The target was a core-binding (CB) domain-containing protein from Bradyrhizobium.

Target sequence: MAGRLKPLDVERQTKPGKYADGDGLYLIITGPTSKSWSYRYWKDGKERWHGLGSLKEVSLKDARLARDAARLRVKGDRSTAGVDIVQERRKAREESKAIEAKVGLPTFEECAEVYIRTNWSTWSVKHRDQWPSSLKRYAYPTIGKLTIPEIKPSHMYDLLKPIWVEKRETANRVRGRIETIIAKNVDIDDPDFRNPAELTRQLREKLPKRPKRMMMLKLQ

Starting minibinder sequence: GLTPSERLVREYQSTDRFYKREVKRLRRLLKESSDSDEREAIREAIEEARAERRILNQLWHRLMLAIGRGDAAGASAWMAAFLAFVQ

Predicted structure:
């Protein structure tokens, strides 16, 4: 009993609710412009709702295709056992929480390794060399073993001070790379977060000043 | 033309962007909502998306570290968990 929804109904409906298309496909409306698709199914006596995406990215036609694919995964066939999609994601969540409890939060060095590996294939040979070498040389001695929440502006001062005057361009790149890695590893909804690697006025004022003679040479 | 490794990275990045956009969209809807039941449903959806994104990034983190350290058994286990999560 699939295909109960019509494209116009999907477009026009704004009342919050769950609107069935059939065979477990629902249009979920939580606000006037907030519409998404879900697949409702039963597995091992439990009701499950598996998200299939937002209406902005997934049309009614594509939602039906995704529902059919999810339904096959849940049901299985003669050669492939069915799965509880929602249960498998919950198991992954529980494993992640158990790891955090035993190991703790990742260190800056671990976060950097993940960032470098994630971007490796899209980077130039120069970036592949500079990111690992600069962080190993200039960042890890001070902050490599710290977790992200443990990193403070004082750590940034300590690691930048030795290179701020004589290696200004390197110092700027190291600071920016640290800032980027930290930003990637914080919750986007923390309104109180201030990146300790940000080049604030306070940090800038603490760092050594450039001699006027060196500045004049650069202007040539 | 993407390699299997490049497709894996693309899958991670696409999923991470989806959750970021979903939280942003839901925050905007919460600002516009005045009904208490609707606001509670939106807050629950936000927390679910944030939790899902944290799990995604923890799985990716462990997978990338296992690969980088040559931990073949760990990489295999984390790969299975990551794929089950995103697919």
């Amino acid at each position: 009993m699939a295909g109960r929804l019509k494209p116009l109904d999907v477009e026009r409906q704004t009342k919050p609710g769950k609107y069935a298309d059939g065979d477990g496909l629902y249009l979920i409306i939580t606000g006037p412009t907030s519409k998404s698709w879900s697949y409702r199914y039963w597995k091992d006596g439990k009701e499950r709702w598996h998200g299939l995406g937002s209406l902005k990215e997934v049309s009614l036609k594509d939602a039906r295709l995704a529902r059919d694919a999810a339904r096959l995964r849940v049901k299985g066939d003669r050669s492939t056992a069915g799965v509880d999609i929602v249960q498998e994601r919950r198991k992954a969540r529980e494993e992640s929480k158990a790891i955090e409890a035993k190991v703790g939060l990742p260190t800056f060095e671990e976060c950097a390794e993940v960032y470098i590996r994630t971007n490796w294939s899209t980077w130039s040979v120069k970036h592949r060399d500079q990111w690992p070498s600069s962080l190993k040389r200039y960042a890890y001695p001070t902050i490599g073993k710290l977790t992200i929440p443990e990193i403070k502006p004082s750590h940034m001062y300590d690691l930048l001070k030795p290179i701020w005057v004589e290696k200004r361009e390197t110092a700027n790149r190291v600071r920016g790379r640290i800032e980027t890695i930290i930003a990637k590893n914080v919750d986007i909804d923390d309104p109180d977060f201030r990146n300790p690697a940000e080049l604030t006025r306070q940090l800038r004022e603490k760092l050594p000043k450039r001699p006027k003679r060196m500045m004049m040479l650069k202007l040539q | 033309g993407l390699t299997p490794s490049e497709r894996l990275v693309r899958e991670y990045q696409s999923t991470d962007r989806f959750y970021k956009r979903e939280v942003k969209r839901l925050r905007r809807l919460l600002k516009e909502s005045s009904d208490s039941d609707e606001r509670e449903a939106i807050r629950e959806a936000i927390e679910e998306a944030r939790a899902e994104r944290r799990i995604l990034n923890q799985l990716w983190h462990r997978l990338m570290l296992a690969i980088g350290r040559g931990d073949a058994a760990g990489a295999s286990a984390w790969m299975a968990a990551f794929l089950a999560f995103v697919q």

Every structure and outcome described here was predicted by computation, and none was measured.

The first variant combined A51S and Q58A in the binder's second helix, and its predicted binding was weaker than that of the starting design. Ala51 had rested against target Arg93, while Gln58 had hydrogen-bonded to target Ser96 and Glu100. The binder adopted a different pose, with Ser51 bonding to Glu100 and Ala58 touching target Val103. Losing the glutamine's hydrogen bonds may have mattered, but neither swap was tested alone.

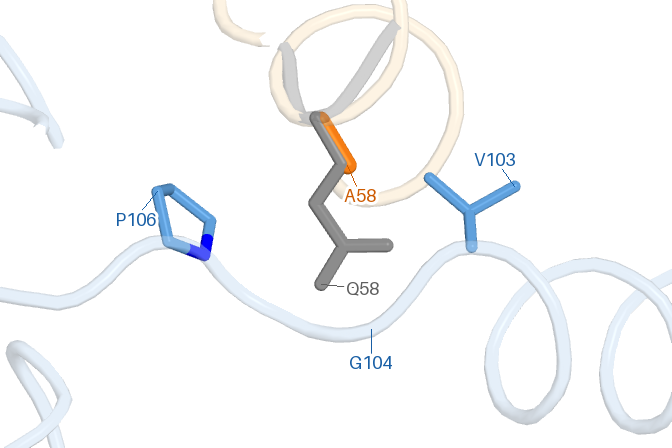
Q58A beside target Val103, Gly104 and Pro106, with the old side chain in gray, the new one in orange and target residues in blue. Throughout, dashed lines are the polar contacts of just the one model drawn; the text goes by what most predictions agree on, which may be fewer bonds.

I67H, late in the second helix, left predicted binding about the same. The isoleucine had only grazed target Arg117, and the histidine found no lasting partner as the pose shifted. There was probably little contact to lose, and the starting design was retained.

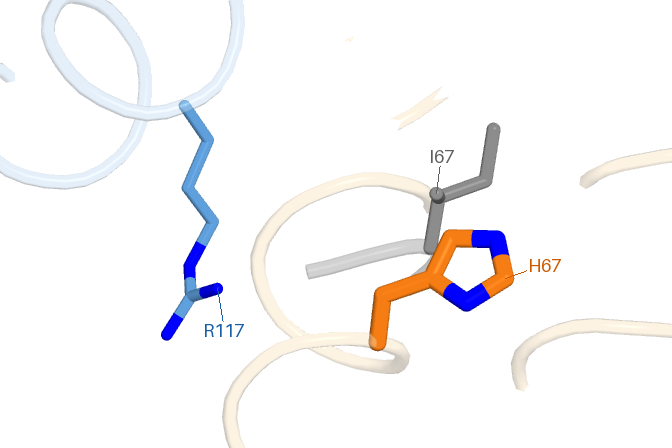
I67H shown with target Arg117.

Pairing E6A with K20R in the first helix also made little difference to predicted binding, and neither swap was kept. Ala6 gave up a marginal contact with target Ser121. Arg20 lay against target Ile188 as the lysine had, preserving a long, positive side chain, although its charge sat near the like charge of target Lys184.

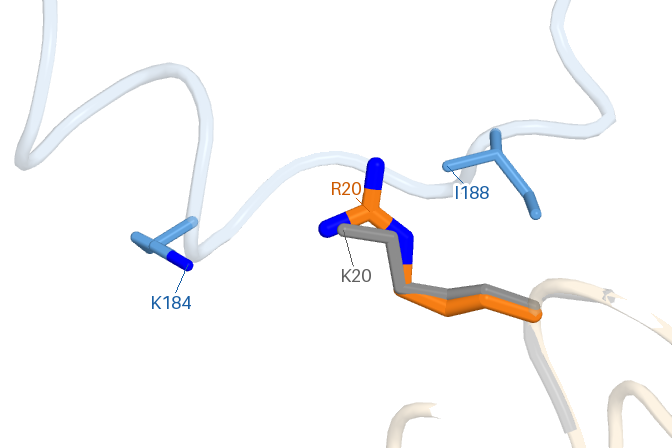
K20R beside target Lys184 and Ile188.

L65E, in the second helix, was predicted to destabilize the complex severely. Leu65 had nestled against target Glu110, Glu113 and Val114, whereas the variant could not be placed reliably on the target. A carboxylate probably made a poor cover for the valine and would have been repelled by the two glutamates.

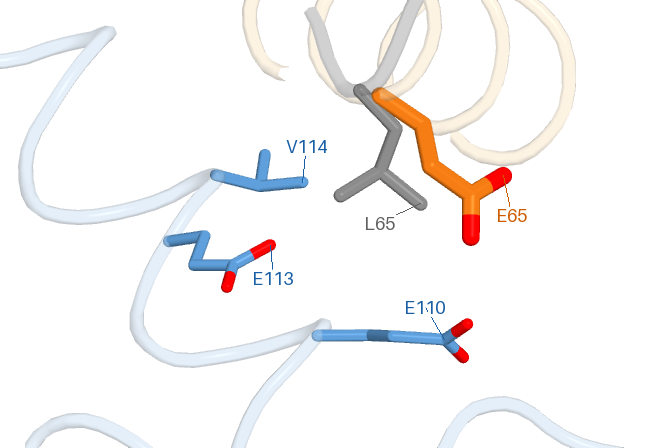
L65E overlaid on the earlier pose, with target Glu110, Glu113 and Val114.

With R53Y in the second helix, predicted binding was stronger, and this variant became the best design so far. Arg53 had only brushed target Val186 and Ile188, but the tyrosine settled against Ile188, its ring plausibly a better match for that nonpolar side chain. The pose shifted too, bringing binder Arg50 against Ile188 and into a hydrogen bond with its backbone. The gain came despite lost salt bridges to target Glu57 and Arg89.

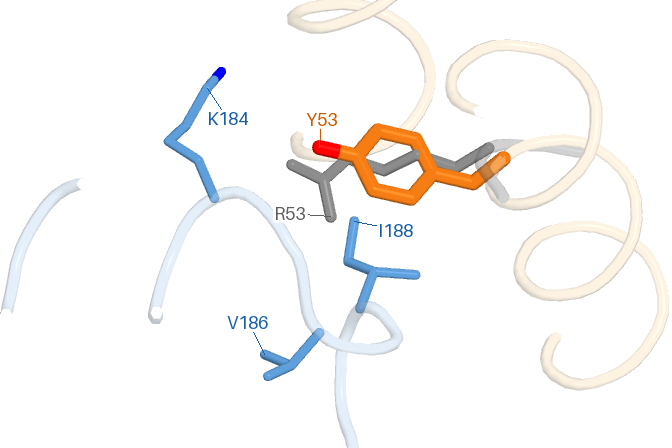
R53Y among target Lys184, Val186 and Ile188.

Added to that design, V23F in the first helix was predicted to destabilize the complex and was dropped. Val23 had touched both Ile188 and Asp189 of the target, while the phenylalanine reached only Ile188. In the shifted pose, binder Arg50 also lost its packing against both residues, suggesting that the larger ring disturbed the fit around this target loop.

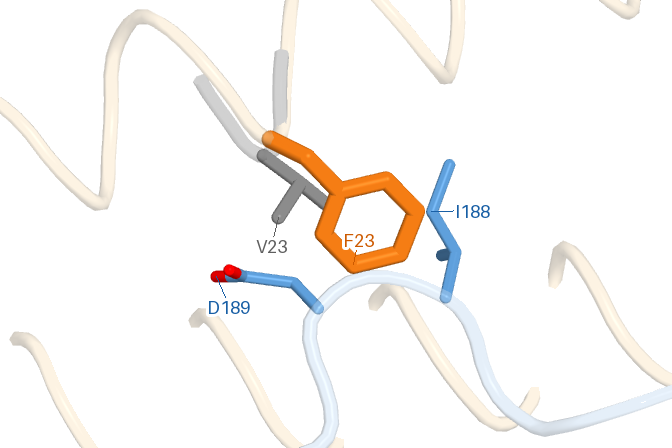
V23F next to target Ile188 and Asp189.

The second-helix swap R62Q was predicted to stabilize the complex and was carried forward with R53Y. Both side chains leaned on target Val103, so the local contact did not explain the gain. It may have come from the accompanying shift, in which binder Tyr12 packed against and hydrogen-bonded to target Lys184, and binder Glu48 bonded to the backbone of target Arg90.

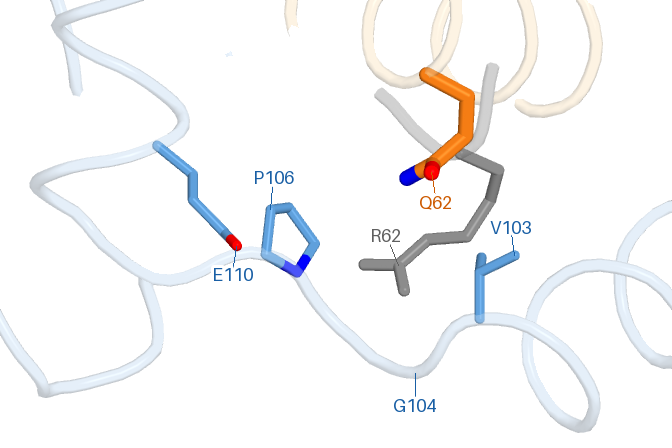
R62Q with target Val103, Gly104, Pro106 and Glu110.

Together, R50Y and Q58S in the second helix made predicted binding much weaker. Tyr50 kept the arginine's contacts with target Ile188 but lost the salt bridge to target Asp187 and the packing against Asp189. Ser58 touched target Glu100, giving up the glutamine's hydrogen bonds to target Ser96 and its contact with Ile99. Removing a positive charge beside an acidic loop and shortening a polar side chain could both have been costly, and their effects could not be separated.

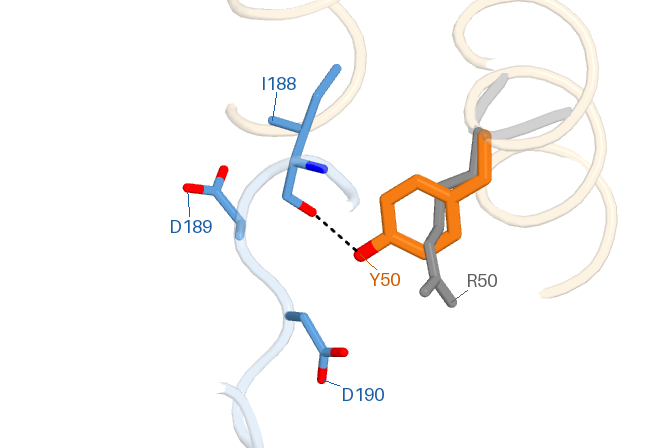
R50Y beside target Ile188, Asp189 and Asp190.

M64G was predicted to destabilize the complex greatly. From the second helix, Met64 had stretched across target Val114 and Arg117, and without it no dependable pose emerged. Glycine offers no side chain for packing and tends to loosen helices, either of which could explain the result.

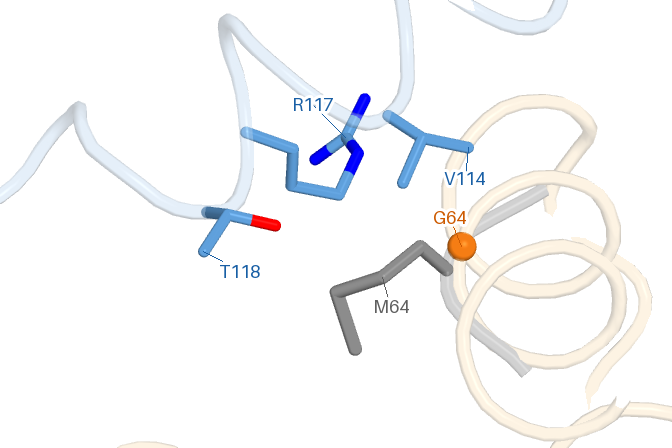
M64G overlaid on the earlier pose, with target Val114, Arg117 and Thr118.

At the neighboring position, L65T gave far weaker predicted binding than the best design so far. The leucine's fit against target Glu110, Glu113 and Val114 again gave way to an uncertain placement of the binder. Because threonine is neutral, charge repulsion could not account for both swaps at this position. The likelier common cause was the loss of leucine's nonpolar bulk.

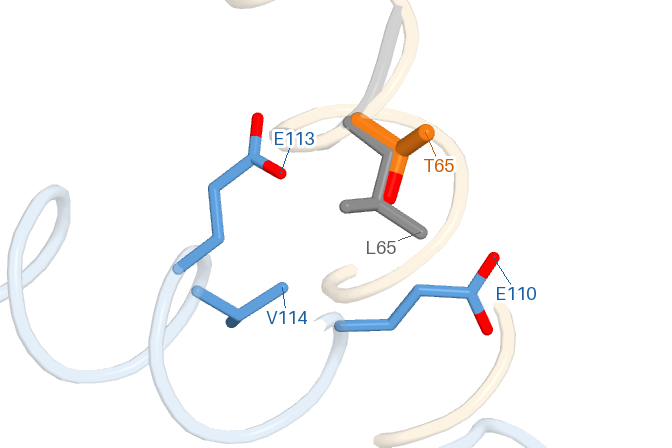
L65T overlaid on the earlier pose, with target Glu110, Glu113 and Val114.

I55K, midway along the second helix, was predicted to destabilize the complex sharply. Ile55 had sat against Ala92, Glu95 and Ser96 on a target helix. The lysine held no steady contact, even with the oppositely charged Glu95, and binder Ala51 lost its contact with Ala92. This patch appeared to favor nonpolar packing over an added charge.

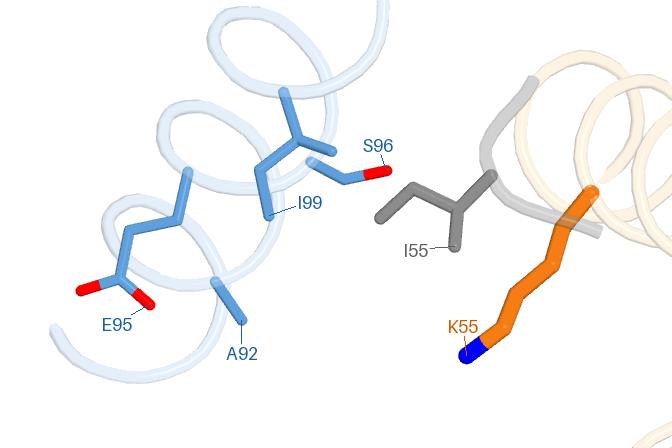
I55K with target Ala92, Glu95, Ser96 and Ile99.

After E22N in the first helix, predicted binding was essentially unchanged, and the swap was left out. Glu22 had made only glancing contact with target Arg89, and the asparagine had no regular partner. Binder Glu48 lost its links to target Arg90 and Arg93 as the pose moved, which suggested that they contributed little.

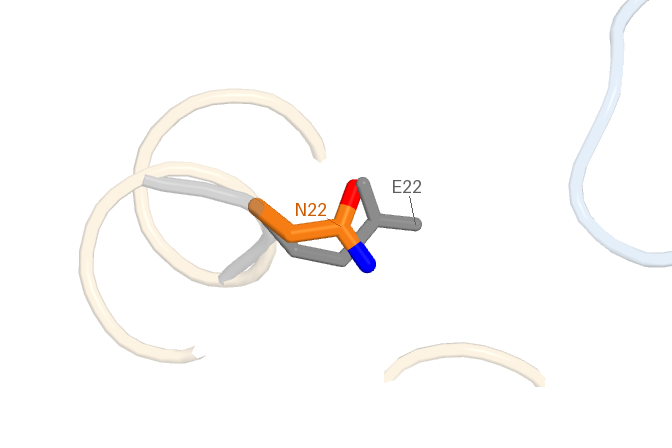
E22N, with no target residue near enough to be drawn.

The variant carrying S5E in the first helix and H61N in the second was predicted to stabilize the complex, making it the best design so far. Where Ser5 had lacked a steady partner, Glu5 lay against target Arg117 and formed a salt bridge with it. Asn61 kept the histidine's contact with target Val114 but lost its packing against target Cys111 and its hydrogen bond to target Asn185. The pose also shifted, adding a salt bridge from binder Arg25 to target Glu47. Neither swap could be credited alone.

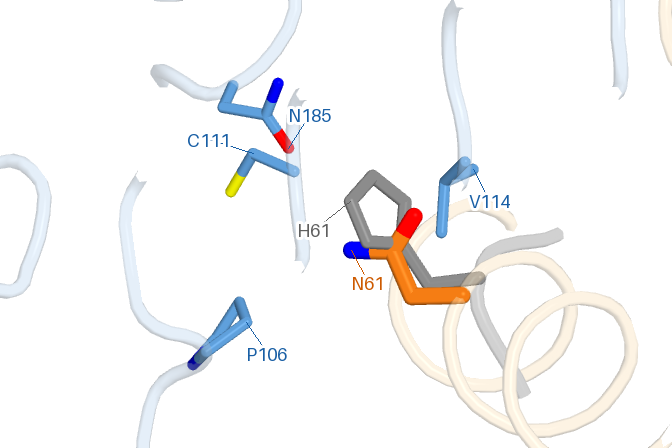
H61N among target Pro106, Cys111, Val114 and Asn185.

On that background, A45V in the second helix had no appreciable effect on predicted binding and was not adopted. Ala45 had rested on target Trp42, whereas the bulkier valine only skimmed target Leu72 and Arg89. Salt bridges to target Glu47 and Arg71 also disappeared in the shifted pose, hinting that this side of the interface tolerated rearrangement.

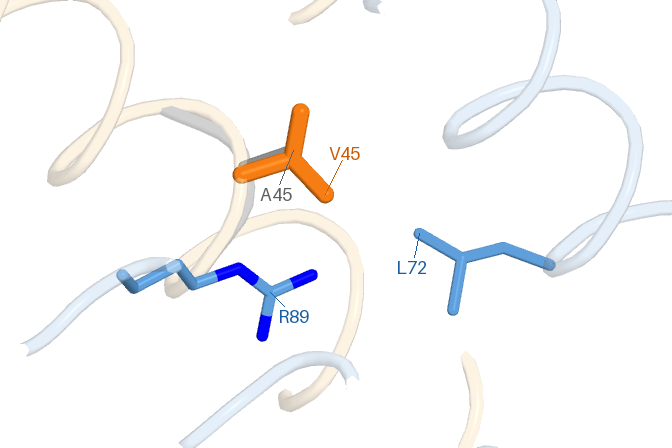
A45V near target Leu72 and Arg89.

E5P left predicted binding at about the same level, so Glu5 stayed. The proline lost the salt bridge to target Arg117, but binder Leu2 and Pro4 engaged that arginine instead, and binder Thr3 met target Trp120. Either these contacts compensated or the salt bridge had been worth little. Proline is often tolerated near the start of a helix, as it seemed to be here.

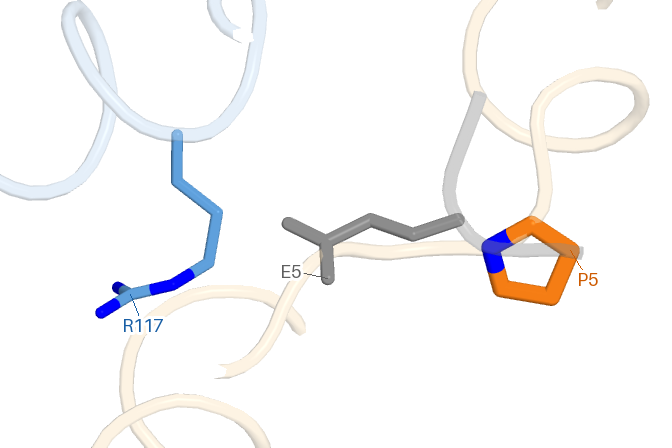
E5P shown with target Arg117.

R27N, in the first helix, was predicted neither to stabilize nor to destabilize the complex noticeably, and Arg27 was retained. Its salt bridge and packing with target Asp189 dwindled to a faint touch from the asparagine. Binder Arg50 gained packing against target Asp187 and a hydrogen bond to the Asp189 backbone, possibly offsetting the loss.

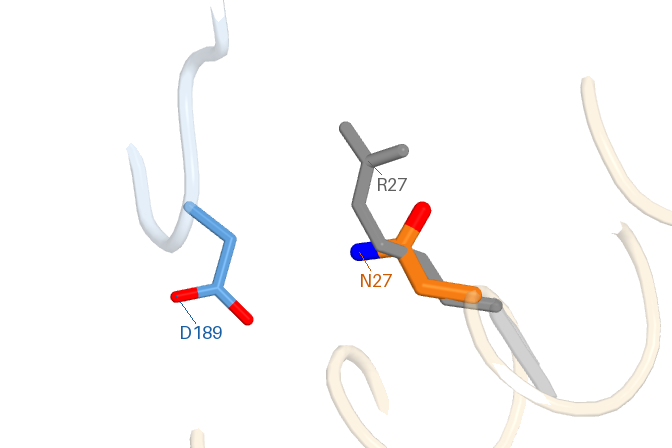
R27N beside target Asp189.

With I55N, predicted binding was weaker. The asparagine remained against target Glu95 and Ser96 and hydrogen-bonded to the backbone of target Ala92 and Ser96, but lacked the isoleucine's packing against Ala92. Salt bridges to target Glu47 and Arg71 were lost as the pose shifted. Taken with the lysine result, this suggested that the site preferred a nonpolar side chain, perhaps because new hydrogen bonds did not repay the cost of taking a polar group out of water.

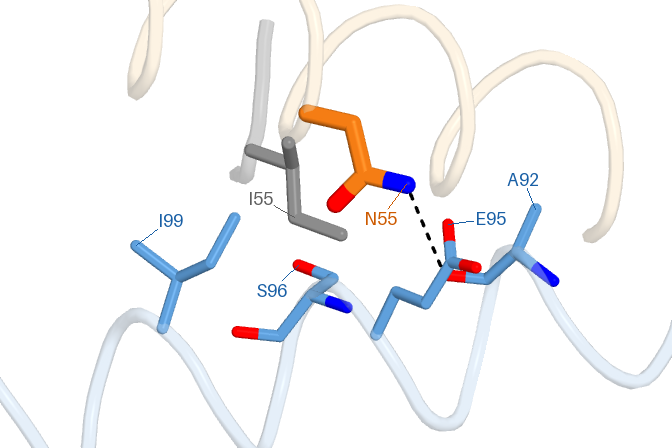
I55N with target Ala92, Glu95, Ser96 and Ile99.

The best design overall carried S5E, R53Y, H61N and R62Q. Its predicted binding was far stronger than that of the starting design, and its interface was modelled with confidence.

Final sequence: GLTPEERLVREYQSTDRFYKREVKRLRRLLKESSDSDEREAIREAIEEARAEYRILNQLWNQLMLAIGRGDAAGASAWMAAFLAFVQ

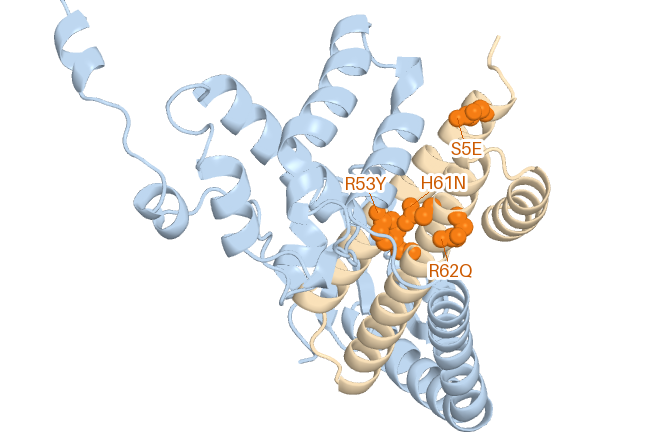
The whole final complex, with the target in pale blue, the binder in pale orange and side chains that differ from the start as orange spheres.

Against this target, the predictions most clearly favored substantial nonpolar side chains along the binder's second helix: Ile55 against target Ala92, Glu95 and Ser96, and Met64 and Leu65 around target Val114. At the target loop from Asp187 to Asp189, they favored an aromatic tyrosine at binder position 53 and a compact valine at 23. Glutamine was preferred to arginine at binder position 62, and Glu5 and Asn61 were favored as a pair. A positive binder Arg50 facing target Asp187 and a hydrogen-bonding binder Gln58 facing target Ser96 also looked worth preserving, although both were changed only in double swaps.

The predictions argued against polar or charged residues at binder positions 55 and 65, glycine at 64 and a bulky ring at 23. They tolerated the swaps tried at binder positions 6, 20, 22, 27, 45 and 67, and several outlying salt bridges disappeared without evident cost, so they favored securing the nonpolar packing before adding charge pairs around it.